# A helical minibinder against polyketide cyclase

The surface of polyketide cyclase that this binder covered had two parts. One was a helical stretch displaying phenylalanines, a proline, a valine and an isoleucine, followed by polar side chains. Beside it lay a patch of strands and loops, where methionines and a tyrosine sat among arginines and an aspartate.

Target sequence: MPRFAHTLSVSAPPSAIFAIVDDVSQTPTWLSRCTGIDKLDPGTNDVGTRLRYHYADGRRTGVMDGQIVAREPDRHFAMKFTDRMMDVTVDFVAASDGVGTTLTHTIDIATKGFGRAFGPVIKRQLPKQTLDAMTSLKRLAEQRTSA

The binder was a 72-residue protein with three helices.

Starting sequence: SHITFKLFPELVSLIIEAVESGDIAKAIDIAEKLLEKAEKDFEEAKKAGDKKAEKFADFVVNNTEFLIFLLN

All structures here were computed, and the effects on binding are estimates drawn from them that have not been tested by experiment.

In the starting model, binder helix 1 ran along the target's helical stretch, from Phe114 to Arg124. Helix 2 offered glutamates to the target's Arg59 and Arg60, while helix 3 touched both parts of the site. Each mutant was made from, and compared with, the best design up to that point, which I call the baseline.

## The helical stretch and neighboring Arg84

Due to F8M, the predicted interaction was severely undermined. The binder's Phe8, in helix 1, had rested against the target's Phe114, and with methionine there the binder could not be placed on the target with confidence. Methionine is hydrophobic but flexible, and I suspect it was a poor substitute for a flat, rigid ring lying against another ring.

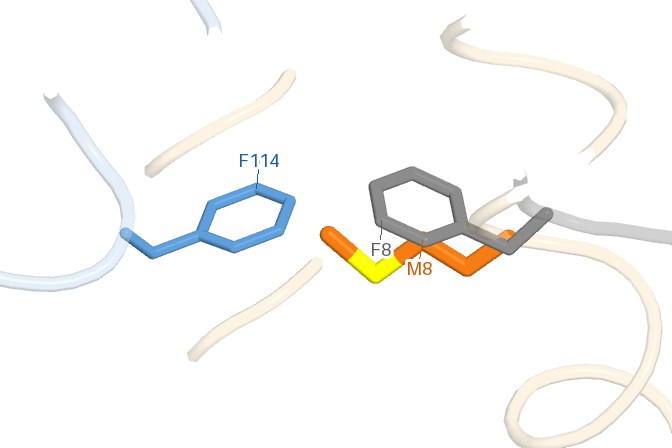
The binder edit F8M is shown beside target Phe114, with the old side chain in gray, the new one in orange and the target in blue. Here and below, any dashes link polar atoms that lie close in one sampled model; the text goes by what most predictions agree on, which may be fewer bonds.

I'd call N62E/N63S, in helix 3, a heavy loser for predicted binding. The binder's Asn62 had hydrogen-bonded to the target's Arg84, and Glu62 turned that into a salt bridge. Next door, Asn63 had fitted against target Phe114 and Phe118, which the shorter Ser63 only grazed. Binder Phe59 and Leu67 picked up hydrophobic contacts, but Val12 lost target Phe118, and Phe66 lost target Thr111 and Gly115. Looser packing may have outweighed the charge pair, although the effects of the two edits could not be separated.

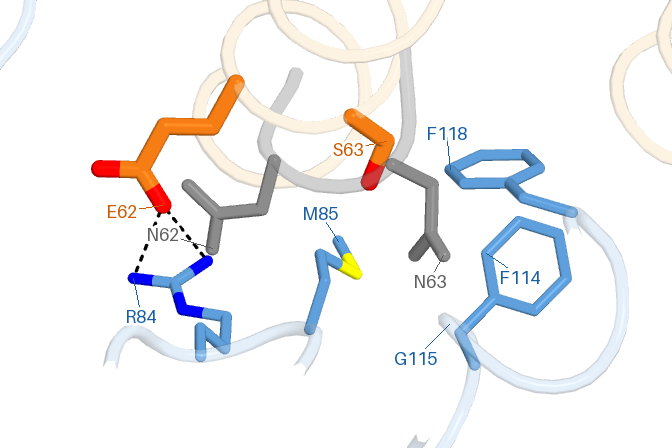
The binder edits N62E/N63S are shown with target Arg84, Met85, Phe114 and Phe118.

Against the baseline, V19W was predicted to make a poorer binder. Val19, in binder helix 1, had touched the target's Val121 and Arg124, with a backbone hydrogen bond to the latter. Tryptophan kept both neighbors and reached target Gln125, but the hydrogen bond disappeared. Binder Ile24 lost its own contact with Gln125, and Ile16 shifted from target Pro120 to Val121. I read this as a bulky ring making room for itself at the expense of existing contacts.

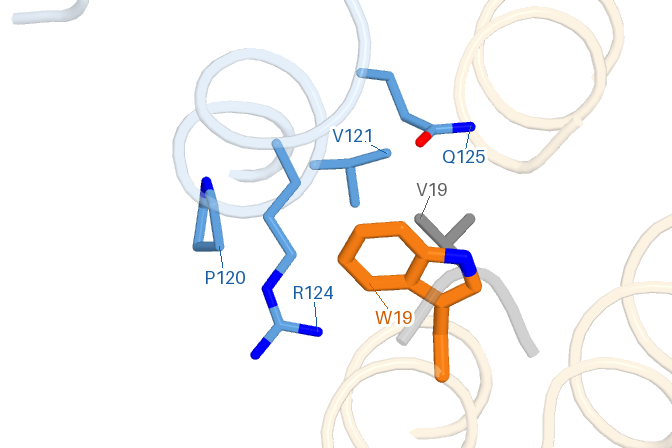
The binder edit V19W is shown with target Pro120, Val121, Arg124 and Gln125.

With I24N/N63V, the modelled interaction was badly weakened. In binder helix 2, Asn24 replaced the isoleucine's packing against target Gln125 with a hydrogen bond. Val63 kept target Phe114 and Phe118 and added Met85, but farther along helix 3, Phe66 came away from target Thr111 and Gly115, and Leu70 from Phe118. An exposed hydrogen bond often earns little, and valine is a mediocre helix former, so either edit could have been responsible.

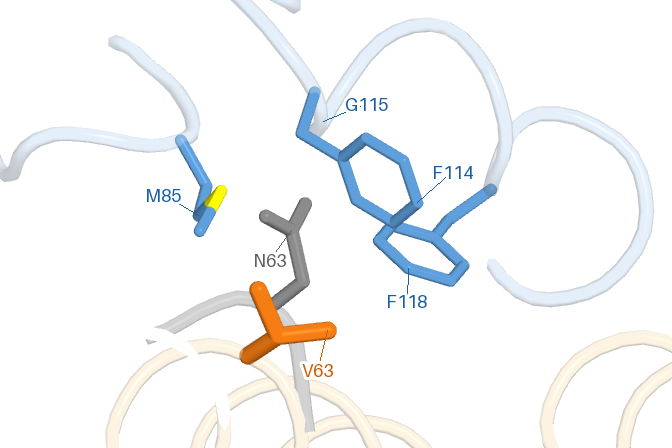
The binder edit N63V is shown among target Met85, Phe114, Gly115 and Phe118.

N63I, made alone, I'd count as a big loser in the predictions. Isoleucine touched target Met85 as well as the phenylalanines that the asparagine had contacted, seemingly a good match for such greasy surroundings. However, binder Val12 lost target Phe118, Asn62 lost its hydrogen bond to target Arg84, and Phe66 lost target Thr111. Serine, valine and isoleucine at binder position 63 had each come with disturbed packing at Phe66, which suggested that the shape of asparagine mattered more here than added hydrophobicity.

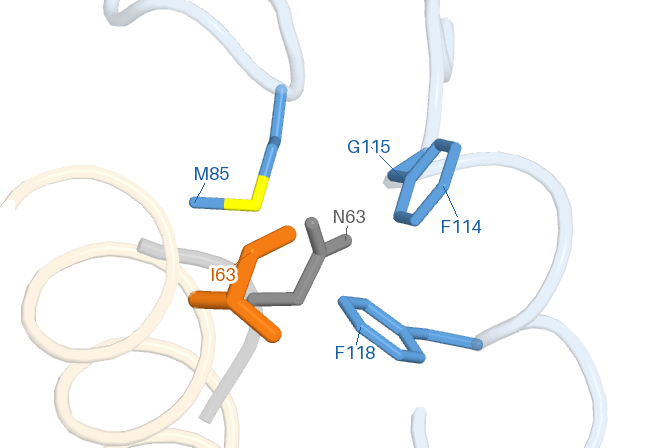
The binder edit N63I is shown among target Met85, Phe114, Gly115 and Phe118.

Compared with the baseline, D58Y was predicted to leave the binder far poorer. Asp58, in binder helix 3, had formed a salt bridge with the target's Arg84, whereas the tyrosine mutant gave no reliable model of the complex. The edit both removed a complementary charge and added a large ring, and either might have unsettled this part of the site.

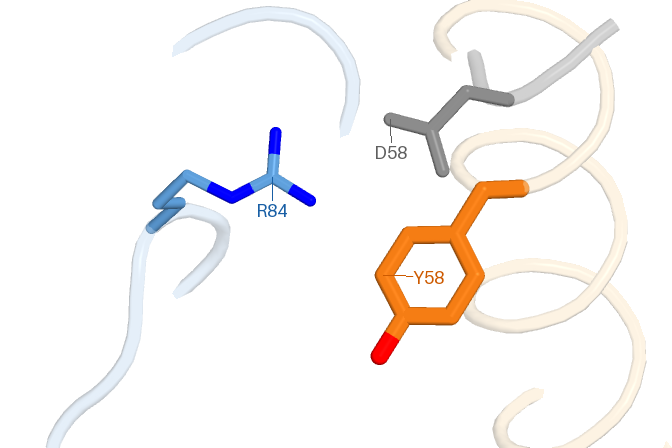
The binder edit D58Y is shown next to target Arg84.

Due to F8Y, the computed interaction was greatly undermined. Tyrosine preserved the ring that binder Phe8 had laid against target Phe114 and added only a hydroxyl, yet the binder's placement became uncertain. Taken with the methionine result, this suggested that neither hydrophobicity nor aromaticity alone was enough. Perhaps there was no room or partner for a polar tip.

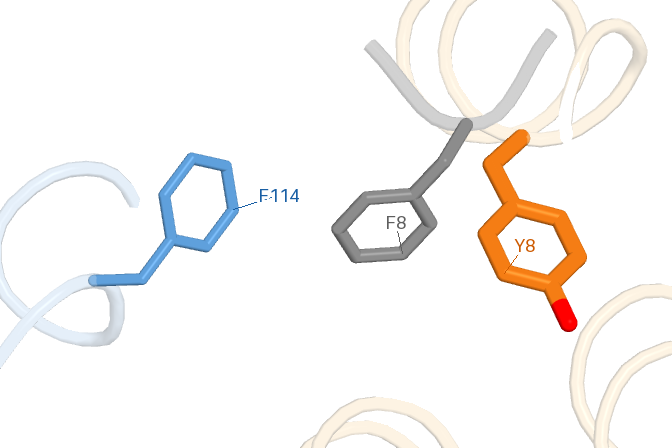
The binder edit F8Y is shown beside target Phe114, with the mutant laid onto the earlier design's pose.

I'd call E20D a loser by a wide margin for predicted binding. The binder's Glu20, in helix 1, had leaned on the target's Pro120. Aspartate, one methylene shorter, gave up that contact and made a backbone hydrogen bond to target Arg124. Its shorter reach and lower helix propensity may both have counted, but so modest a change in contacts did not really explain so large a drop.

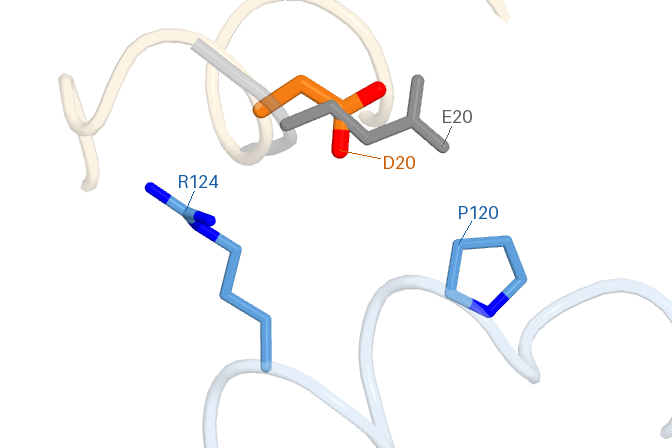
The binder edit E20D is shown with target Pro120 and Arg124.

## The hydrophobic face and its charged border

Against the baseline, L70M was expected to give a much poorer binder. Leu70, near the end of binder helix 3, had nestled among target Phe118, Val121 and Ile122, with a backbone hydrogen bond to Gln129. Methionine retained only Val121. The losses spread to the salt bridge between binder Glu39 and target Arg60, the backbone bond from binder Val19 to target Arg124, and the contact of binder Phe66 with target Met85. Leucine's branched tip probably filled this spot in a way that helped seat the whole binder.

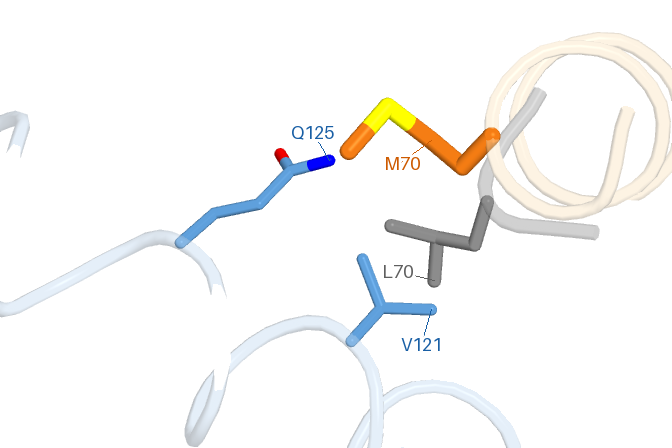
The binder edit L70M is shown with target Val121 and Gln125, with the old binder laid onto the new pose.

With E39K/N62E, the predicted interaction was sharply weakened. Binder Glu39 had paired with target Arg60, and Asn62 had hydrogen-bonded to target Arg84. The mutant had no trustworthy pose from which to read new contacts. A lysine facing an arginine was an obvious suspect, but Glu62 had also appeared in an earlier losing pair, so I could not assign the blame to either edit.

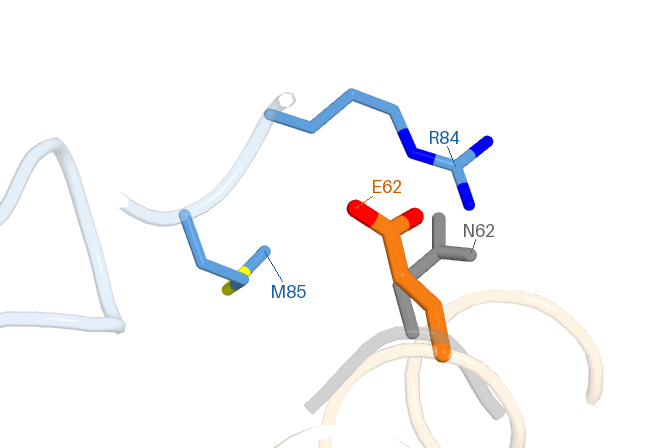
The binder edit N62E is shown with target Arg84 and Met85.

I'd rate N72Q a major loser for modelled binding. Asn72, the binder's C-terminal residue, had lain against target Asp57 and hydrogen-bonded to its backbone. Glutamine carries the same amide one carbon farther out, and with it the binder found no convincing position. The extra length may have spoiled a close polar fit, though there were no dependable contacts to confirm that.

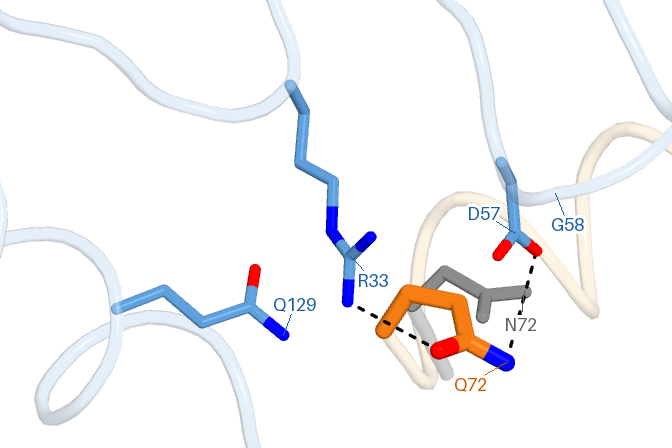
The binder edit N72Q is shown with target Arg33, Asp57, Gly58 and Gln129.

Relative to the baseline, still the starting design, F8S was predicted to bind far more weakly. Small, polar serine offered little to replace the ring that had met target Phe114, and again the complex could not be modelled confidently. Since methionine, tyrosine and serine had all fared badly, I inferred that binder position 8 needed both the shape and the nonpolar character of phenylalanine.

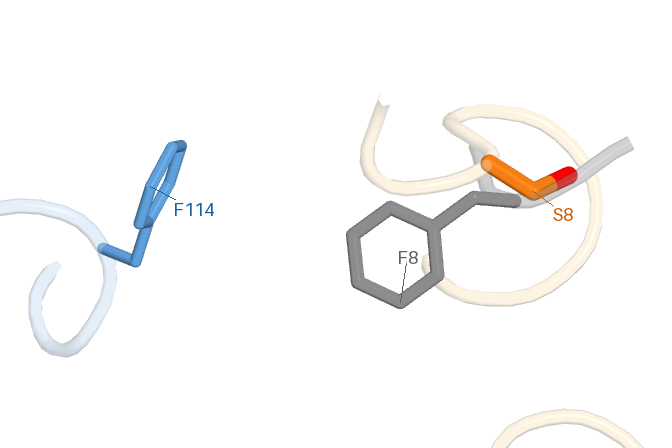
The binder edit F8S is shown beside target Phe114.

## The methionine patch and Phe114

Due to E65R/F66L, the predicted interaction was greatly reinforced, and this mutant became the baseline. In binder helix 3, Glu65 had only brushed the target's Asp57. Arg65 lay along target Arg60, despite their like charges, and hydrogen-bonded to the backbone of Thr61. Leu66 kept the phenylalanine's contacts with target Met85, Met86, Thr111 and Phe118, giving up Gly115.

Other binder residues adjusted. Asn62 exchanged its bond to target Arg84 for packing against Met85, Asn72 traded its bond to target Asp57 for a backbone bond to Arg33, and Leu70 lost target Val121. Arginine's long reach may have added an anchor, or the smaller leucine may have let the helix settle more comfortably. The edits came together, so the credit belonged to the pair.

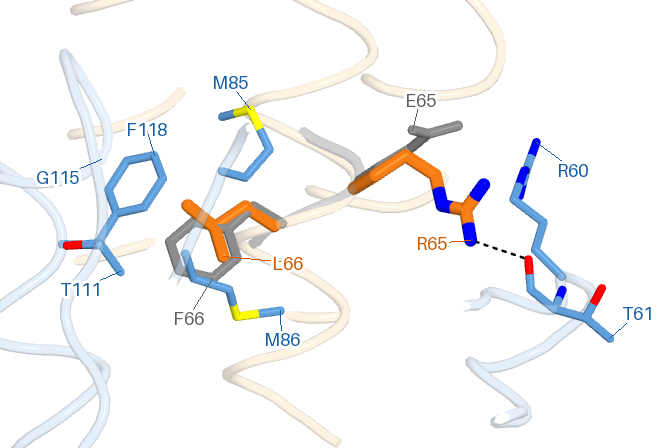
The binder edits E65R/F66L are shown with target Arg60, Thr61, Met85, Met86, Thr111 and Phe118.

I'd call P9K a winner for predicted binding, and it joined E65R/F66L in the baseline. Pro9, in binder helix 1, had made no consistent contact with the target. Lys9 rested against target Phe114, and binder Phe5 now reached the same ring. Farther away, binder Phe69 gained a backbone hydrogen bond to target Asp57, while Val19 lost its bond to target Arg124. Proline lacks the amide hydrogen that a helix normally uses, so its removal may have made helix 1 more regular, with lysine's aliphatic stem adding surface for the ring to lie on.

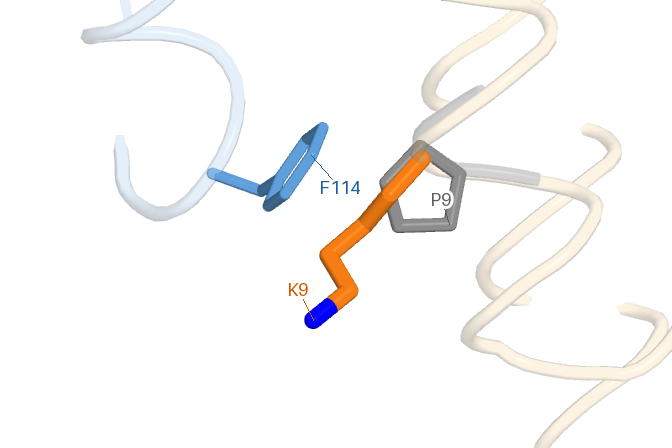
The binder edit P9K is shown beside target Phe114.

Against this new baseline, E32M/L66Y was predicted to leave a far poorer binder. Glu32, in binder helix 2, had formed salt bridges with target Arg59 and Arg60, whereas methionine scarcely reached Arg60. Tyr66 hydrogen-bonded to target Asp83 and kept Met85, Met86 and Phe118, but lost Thr111. Binder Val12 and Asn62 also lost packing, and Phe69 lost its bond to target Asp57. The missing charge pairs and a large polar ring in a hydrophobic patch were both plausible costs, and this mutant could not distinguish them.

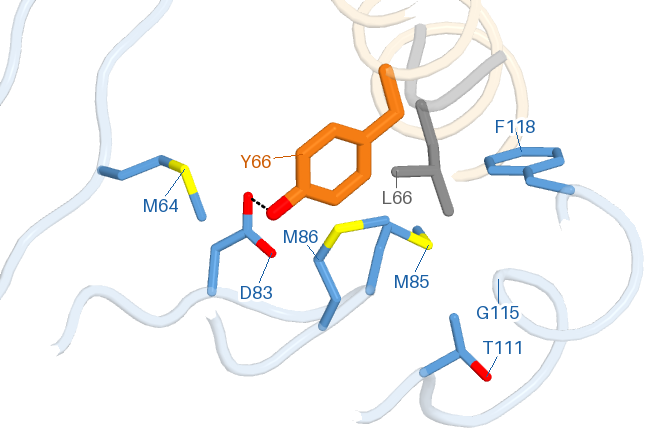
The binder edit L66Y is shown with target Asp83, Met85, Met86, Thr111 and Phe118.

## Around Tyr55 and Arg124

Due to F69E, the modelled interaction was severely undermined. Phe69, in binder helix 3, had sat against target Arg33, Tyr55 and Met86. Glutamate hydrogen-bonded to Tyr55 and kept the backbone bond to Arg33, but it lost the bond to Asp57 and packed against Tyr55 alone. The links from binder Ile24, Asp58 and Arg65 to target Gln125, Arg84 and Thr61, respectively, also disappeared. Although the target had several arginines nearby, this spot seemed to prefer a broad nonpolar ring to a negative charge.

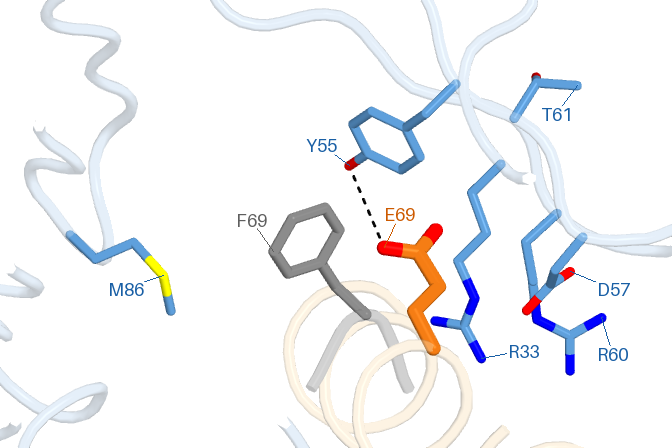
The binder edit F69E is shown with target Arg33, Tyr55, Asp57 and Met86.

I'd call V19A about neutral for predicted binding, and the baseline kept its valine. Alanine gave up the packing against target Val121 and Arg124 but made a backbone hydrogen bond to Arg124. The neighboring binder residue, Glu20, lost its own backbone bond to that arginine and came to rest on target Pro120. Given that tryptophan had done worse, albeit on an earlier baseline, position 19 appeared to tolerate shrinking better than growing.

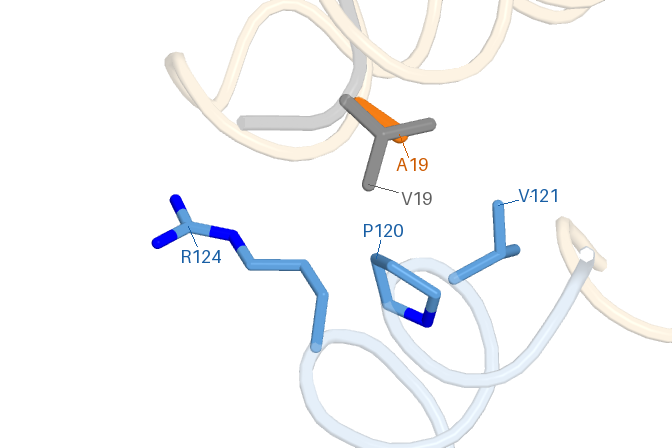
The binder edit V19A is shown with target Pro120, Val121 and Arg124.

## The interface as a whole

The best design of the series carried P9K/E65R/F66L. It was predicted to bind far better than the start, and its interface was modelled with confidence.

Final sequence: SHITFKLFKELVSLIIEAVESGDIAKAIDIAEKLLEKAEKDFEEAKKAGDKKAEKFADFVVNNTRLLIFLLN

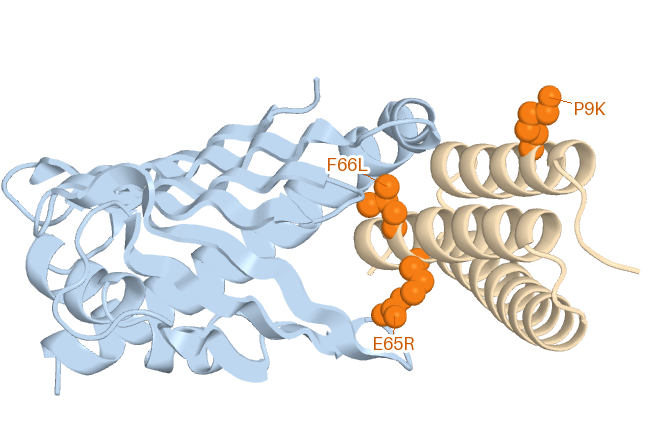
The whole final complex is shown with the target in pale blue, the binder in pale orange and the side chains changed by P9K/E65R/F66L as orange spheres.

Along the target's helical stretch, the predictions favored closely fitted packing. Target Phe114 was met by binder Phe5, Phe8, Lys9, Val12, Phe59 and Asn63. Position 8 did best as phenylalanine, position 9 preferred lysine to proline, and asparagine at 63 outperformed isoleucine despite its hydrophobic neighbors. Against target Phe118 and Ile122, binder position 70 favored leucine over methionine, while position 19 needed only something small, valine or alanine.

Across the strands and loops, the predictions favored binder Arg65 and Leu66 as a pair, one reaching the backbone of target Thr61 and the other covering Met85 and Met86. They also favored binder Phe69 against target Tyr55, and asparagine at the C-terminus. The best design kept Glu32, Glu39 and Asp58 opposite the target's Arg59, Arg60 and Arg84, although only Asp58 was changed on its own.

The models argued against removing those acids, adding bulk at binder position 19 or putting a negative charge at 69. They also argued against assuming that a conservative edit is safe, since F8Y, E20D, L70M and N72Q were all predicted to be very costly. Several mutants gained a hydrogen bond or salt bridge and still fell well behind, so on this surface the predictions favored adding polar contacts only where the surrounding packing largely survived.